Side-chain replacements in a nanobody against a DUF3846 protein

The target was a DUF3846 domain-containing protein, or possibly a single domain of it. Its site combined strand residues with neighbouring helices and loops, and offered both charged and hydrophobic side chains.

Target sequence: MAEIIKTDGTRQPVQPANGTDFKLEEMQAIVGGDIELVFLNDTEIMVVNEEGKVHGLKHNPTATRIFKENHPSLSDYIVGDVLVCKEEQIK

Starting nanobody sequence: EVQLVESGGGVVQPGGSLRLSCAASGSVSRILNMAWYRQAPGKQRELVALITSSGYILSADSVKGRFTISRVNAKDTVYLQMNSLRPEDTALYYCYMRQVAYGEIHSYWGQGTLVTVSS

A model of the two together, with the target as the first chain:
Amino acid sequence: MAEIIKTDGTRQPVQPANGTDFKLEEMQAIVGGDIELVFLNDTEIMVVNEEGKVHGLKHNPTATRIFKENHPSLSDYIVGDVLVCKEEQIK
Amino acid sequence: EVQLVESGGGVVQPGGSLRLSCAASGSVSRILNMAWYRQAPGKQRELVALITSSGYILSADSVKGRFTISRVNAKDTVYLQMNSLRPEDTALYYCYMRQVAYGEIHSYWGQGTLVTVSS
Repeated sequence: MAEIIKTDGTRQPVQPANGTDFKLEEMQAIVGGDIELVFLNDTEIMVVNEEGKVHGLKHNPTATRIFKENHPSLSDYIVGDVLVCKEEQIK
Repeated sequence: EVQLVESGGGVVQPGGSLRLSCAASGSVSRILNMAWYRQAPGKQRELVALITSSGYILSADSVKGRFTISRVNAKDTVYLQMNSLRPEDTALYYCYMRQVAYGEIHSYWGQGTLVTVSS
């Protein structure tokens, strides 16, 4: 079960267009640029804009909370709209 | 096309150390992450450790504090430093890489390097 998490706190369910895996262009459209993978755990990935902080994208409080719940010892934060999906949905 | 070549496997005593390396060659472009997986006889392949393009690291609970993944960007090489080895670490260790090339995501597996921990 995959979701788009927006900077305004909106969480939108999403499925890959082909039914199995997200293609690069789909993920790029969601995050608004080139992608970076942030592993939440060994089964779930948060796809983020790789240059989001450089380009001044807004802080994403919901995504940051999810990231910190999975990595409580890390002090990083998440910006921009993101995709949360299973690792197997990125081939 | 990309090839991943692992090295550093071998036979080691319990409590010993090994350092695995994996060199990526060929049409390496924009790496998203590199990882080490392992598969013991009769078990499913499992993640050991990964490192992302930004340097973020994730390790399996079973190896935390004992194994360290690192990467040398200039050589597209990833390492796995394995300390305090135990017999249950015996497995075939595979290198894995995910990259963006030609507008698509591509993934690659190495052939594997065998690690045997026994007295």

Every structure and change in binding described here was predicted by computation, and none was measured. Residues are numbered sequentially along each chain, without an antibody scheme. Each step altered the incumbent, meaning the best nanobody so far.

1. The first step made two replacements in CDR2, L to F at position 50 and L to F at position 58. L50 had rested on target F39, and L58 on target N41. The variant came out behind in the prediction and was dropped. F50 still met target F39 and F58 reached F39, N41, D42 and H71, while binder T52 lost its contact with F39. The broader contacts did not explain the setback.

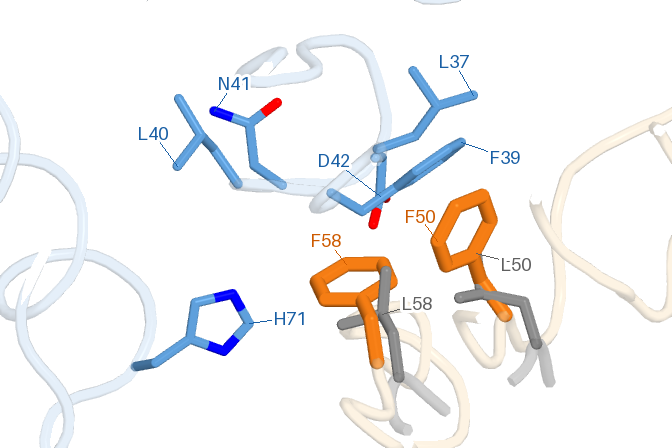
L to F at positions 50 and 58 near target F39, N41, D42 and H71, with old side chains gray, new ones orange and target residues blue. In every panel, a dashed line is a polar contact in that particular model; the text goes by what most predictions agree on, which may be fewer bonds.

2. In CDR1, R to Y at position 30 was paired with L to F at position 32. R30 had formed a salt bridge with target E50 and a hydrogen bond to the I35 backbone, while L32 lay against target I35 and L37. The prediction put this pair far behind. No reliable pose emerged, so lost charge and excess bulk were only possible explanations.

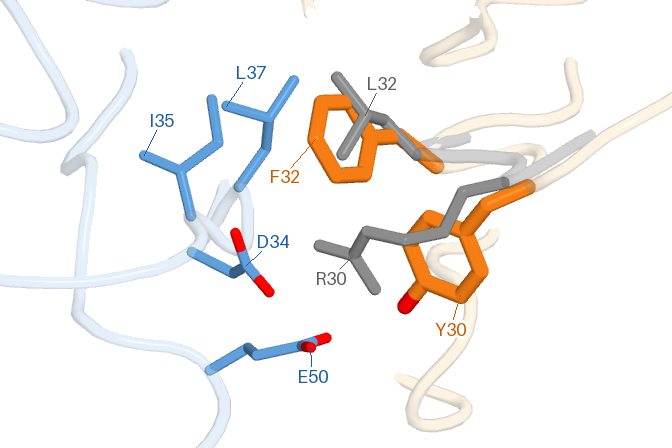
R to Y at position 30 and L to F at position 32, laid onto the earlier pose beside target I35, L37 and E50.

3. Next came N to T at position 33, a CDR1 residue that had leaned on target F39. It came out far behind, and the nanobody could not be placed with confidence. Threonine branches close to the backbone, which may have disturbed the loop's shape.

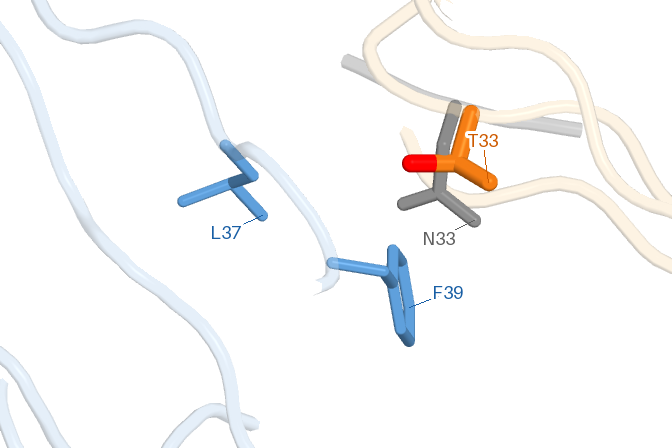
N to T at position 33, beside target L37 and F39.

4. The replacement R to S at position 98 changed CDR3. The arginine had contacted target L37 and I90, paired its charge with E87 and hydrogen-bonded to the I90 backbone. This design fell far behind in the prediction. Its pose was uncertain, but so short a side chain may have left a gap against the target's hydrophobic residues.

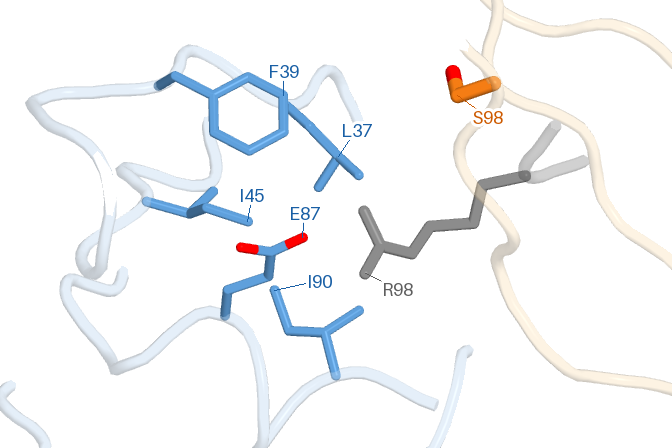
R to S at position 98, beside target L37, E87 and I90.

5. This step tried N to D at position 33, again replacing the asparagine next to target F39. The result was far behind, leaving the starting design as incumbent. D33 only grazed target L37 and F39, and binder R98 lost its hold on target I90. Aspartate has nearly the shape of asparagine, so the likely cost was a charge beside hydrophobic groups or the loss of the amide's hydrogen-bond donor.

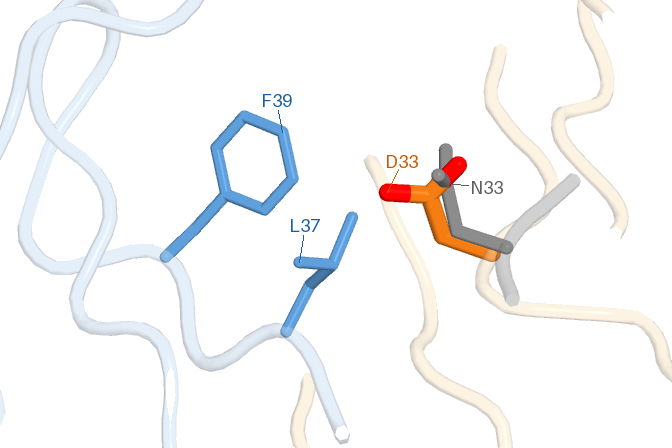
N to D at position 33, beside target L37 and F39.

6. R to K at position 30 came with Y to S at position 56. R30 had engaged target E50 and the I35 backbone. Y56, in CDR2, had sat against target F39, H71 and L74, hydrogen-bonding to H71 and the F39 backbone. The pair came out ahead in the prediction and became the incumbent. K30 formed salt bridges with target D34 and E50, whereas S56 made no lasting contact. Lysine may have suited those acids, but neither replacement was tested alone, and the contacts did not explain why the tyrosine could be spared.

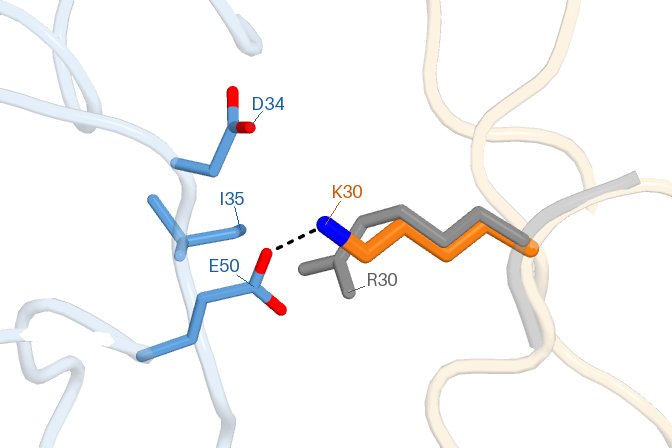
R to K at position 30, beside target D34, I35 and E50.

7. S to R at position 56 was combined with L to F at position 58. S56 had no steady partner, and L58 had touched target N41 and D42. The prediction placed the variant ahead, and both replacements were carried forward. In a shifted pose, R56 formed salt bridges with target E36 and D76 and a hydrogen bond to the Y77 backbone, despite the like charge of target K53 nearby. F58 settled among target V38, F39, F67, H71 and L74, and binder N33 gained a hydrogen bond to the target's L37 backbone. Since F58 had also appeared in the losing pair of step 1, its value probably depended on its neighbours and the pose.

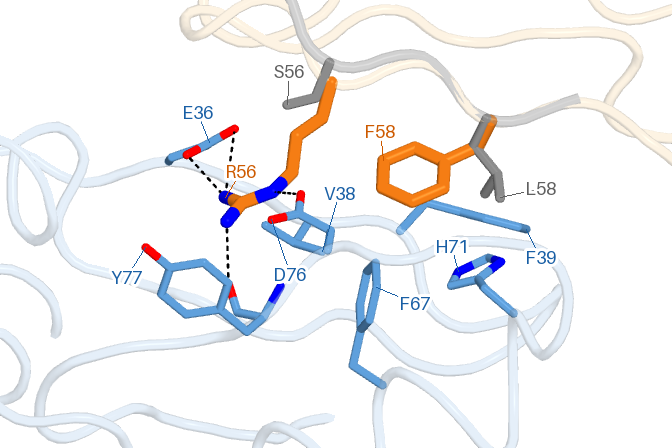
S to R at position 56 and L to F at position 58, with the old binder laid onto the new pose near target E36, F39, F67 and D76.

8. The next replacement was S to H at position 54, where the CDR2 serine had hydrogen-bonded to target E36. It came out behind the incumbent. H54 lay against target E36 and E50 and bonded to the E50 backbone, but binder N33 lost its backbone bond and F58 left target V38 and F67. Accommodating the ring may have cost more elsewhere than it gained locally.

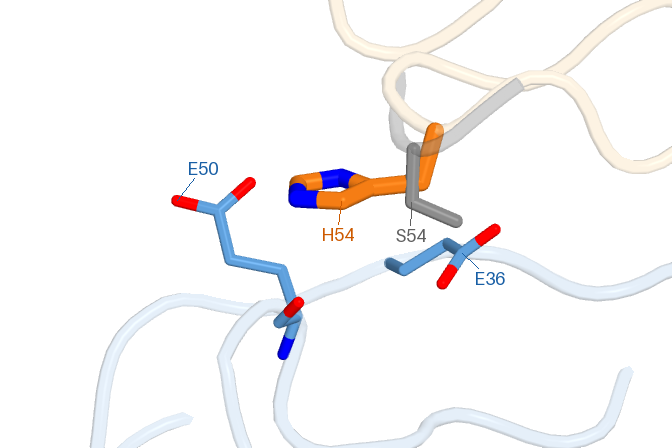
S to H at position 54, beside target E36 and E50.

9. N to P at position 33 was joined by S to L at position 107. N33 had bonded to the target's L37 backbone, while S107 in CDR3 only brushed target K91. The variant landed far behind, with no dependable pose. Proline constrains the backbone and cannot donate a hydrogen bond, making it a plausible cause, although the leucine could have contributed.

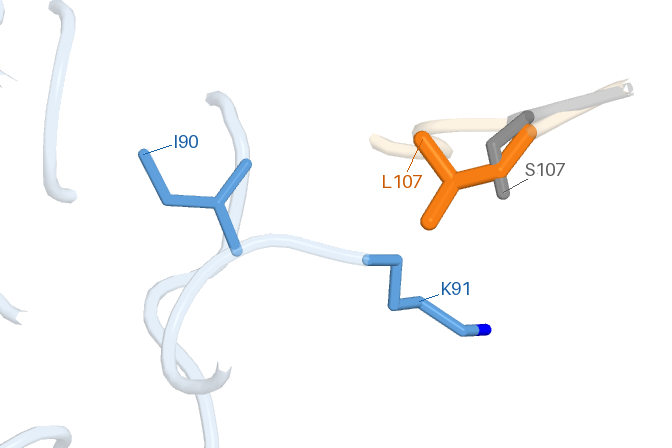
S to L at position 107, laid onto the earlier pose beside target I90 and K91.

10. This step made S to E at position 53 and G to K at position 103. S53 in CDR2 had lightly touched target I35, E36 and E50, and G103 in CDR3 had skimmed target L24. Together they came out far behind in the prediction. E53 sat close to target E50, while K103 made only glancing contact with target L24 and E25. Repulsion between the glutamates was a likely factor, though it was not isolated.

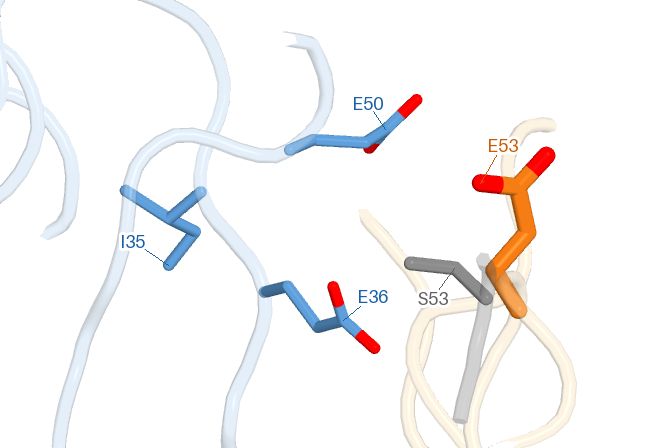
S to E at position 53, beside target I35, E36 and E50.

11. T to S at position 52 removed a methyl group from a CDR2 residue that had both pressed against and hydrogen-bonded to target E36. The prediction left it behind. S52 kept both interactions, yet binder N33 lost its backbone bond and F58 slid from target V38 and F67 toward N41 and D42. The methyl may have helped hold the loop in place.

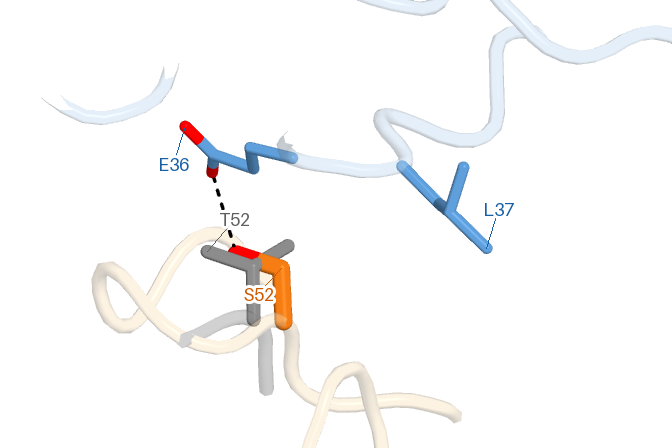
T to S at position 52, beside target E36 and L37.

12. L to M at position 50 accompanied S to D at position 53. L50 had been in faint contact with target F39, as had S53 with target I35, E36 and E50. This variant finished far behind. M50 met target F39 more fully, but D53 put a negative charge near target E50. The parallel with step 10 suggested that acids were unwelcome here, although each had come with another replacement.

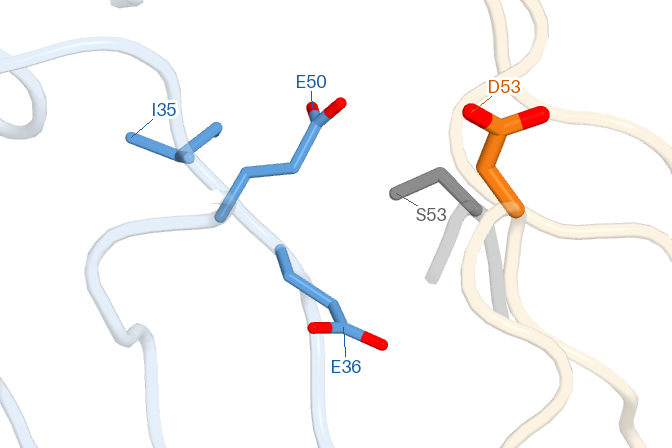
S to D at position 53, beside target I35, E36 and E50.

13. R to Y at position 56 restored the starting residue, replacing an arginine that had engaged target E36, D76 and the Y77 backbone. It came out far behind in the prediction. Y56 lay on target V38 and F67, the salt bridges were gone, and binder F58 lost V38. This single replacement showed that arginine mattered in this design, probably by matching the target's acids.

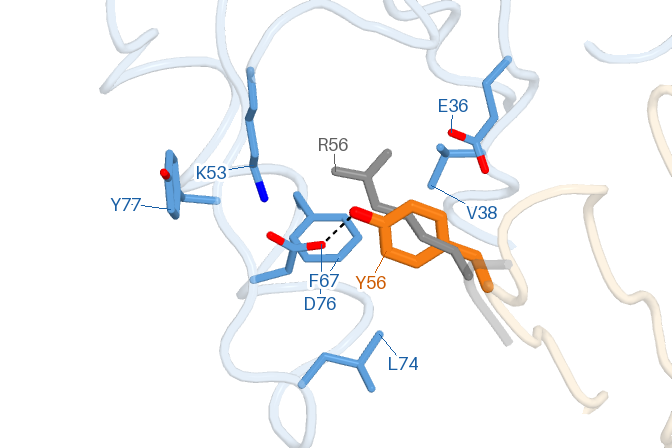
R to Y at position 56, near target E36, V38, F67, D76 and Y77.

14. S to M at position 54 was paired with F to L at position 58. S54 had bonded to target E36, and F58 had covered target V38, F39, F67, H71 and L74. The pair fell behind the incumbent. M54 rested on target E36 and E50, and binder S53 gained a hydrogen bond to E50, but L58 reached only target F39, N41 and H71. Poorer coverage of the hydrophobic patch was one possible cause, and a nonpolar methionine between acids was another.

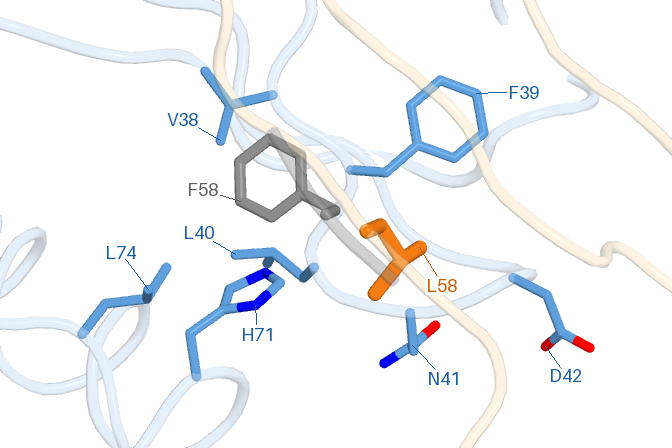
F to L at position 58, near target V38, F39, N41, H71 and L74.

15. R to L at position 98 came with S to A at position 107. R98 had formed a salt bridge with target E87, touched I90 and bonded to the backbones of E87, I90 and K91, while S107 had just reached target K91. The variant came out about level in the prediction, and the incumbent stayed. L98 only brushed target L37, and A107 had no steady partner. The contacts did not explain why so much could be lost so cheaply. Leucine may have preserved bulk that serine lacked in step 4, or the remodelled CDR2 may have reduced reliance on this position.

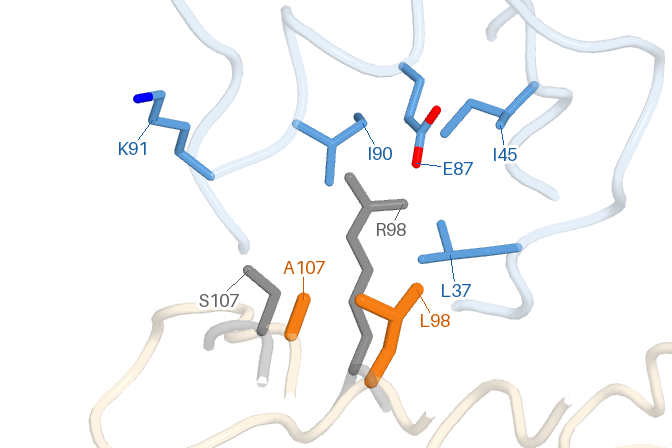
R to L at position 98 and S to A at position 107, near target L37, E87, I90 and K91.

16. S to R at position 54 again replaced the serine bonded to target E36. This design came out ahead in the prediction and became the incumbent. R54 lay along target E36 and E50, and binder S53 gained a hydrogen bond to E50, with no contacts lost elsewhere. Histidine and methionine had touched the same acids, so arginine's combination of positive charge and flexibility probably made the difference, although it formed no modelled salt bridge.

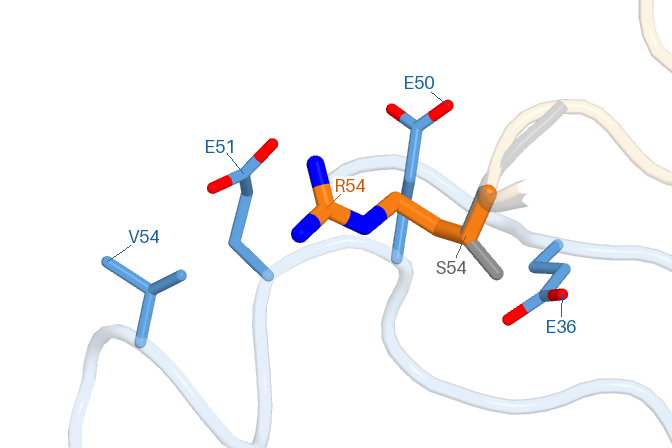
S to R at position 54, near target E36, E50, E51 and V54.

The best design overall was that of step 16, which came out far ahead of the start and had a confidently predicted interface. It carried R to K at position 30, S to R at position 54, Y to R at position 56 and L to F at position 58.

Final nanobody sequence: EVQLVESGGGVVQPGGSLRLSCAASGSVSKILNMAWYRQAPGKQRELVALITSRGRIFSADSVKGRFTISRVNAKDTVYLQMNSLRPEDTALYYCYMRQVAYGEIHSYWGQGTLVTVSS

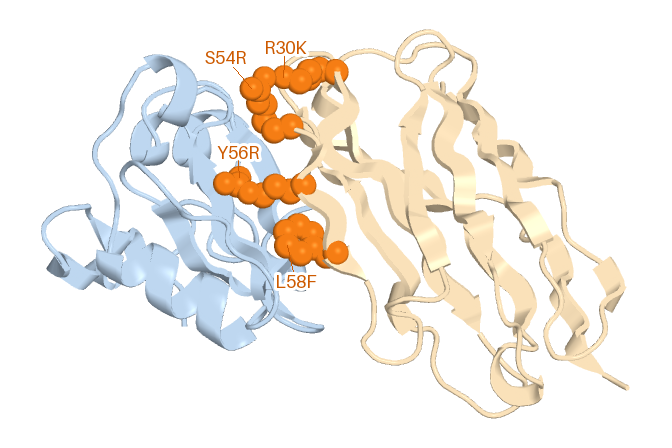
The whole final complex, with the target pale blue, the binder pale orange and side chains that differ from the start as orange spheres.

The predictions favored positive side chains facing the target's acids: lysine at position 30 by E50, arginine at 54 along E36 and E50, and arginine at 56 between E36 and D76. Alongside these, they favored phenylalanine at 58 on the hydrophobic patch around target V38, F39 and F67. Asparagine at 33, threonine at 52 and serine at 53 supplied compact, neutral hydrogen-bonding groups. Binder L32, L47, V100 and I105 added hydrophobic contact, though none was tested alone, and R98 met the target's C-terminal end without appearing essential in the later pose.

The predictions disfavored every replacement tried at position 33, as well as serine at 52, histidine at 54, a return to tyrosine at 56 and, in the starting design, serine at 98. Evidence from paired replacements also argued against acids at 53 and against aromatic rings at 30 and 32 together.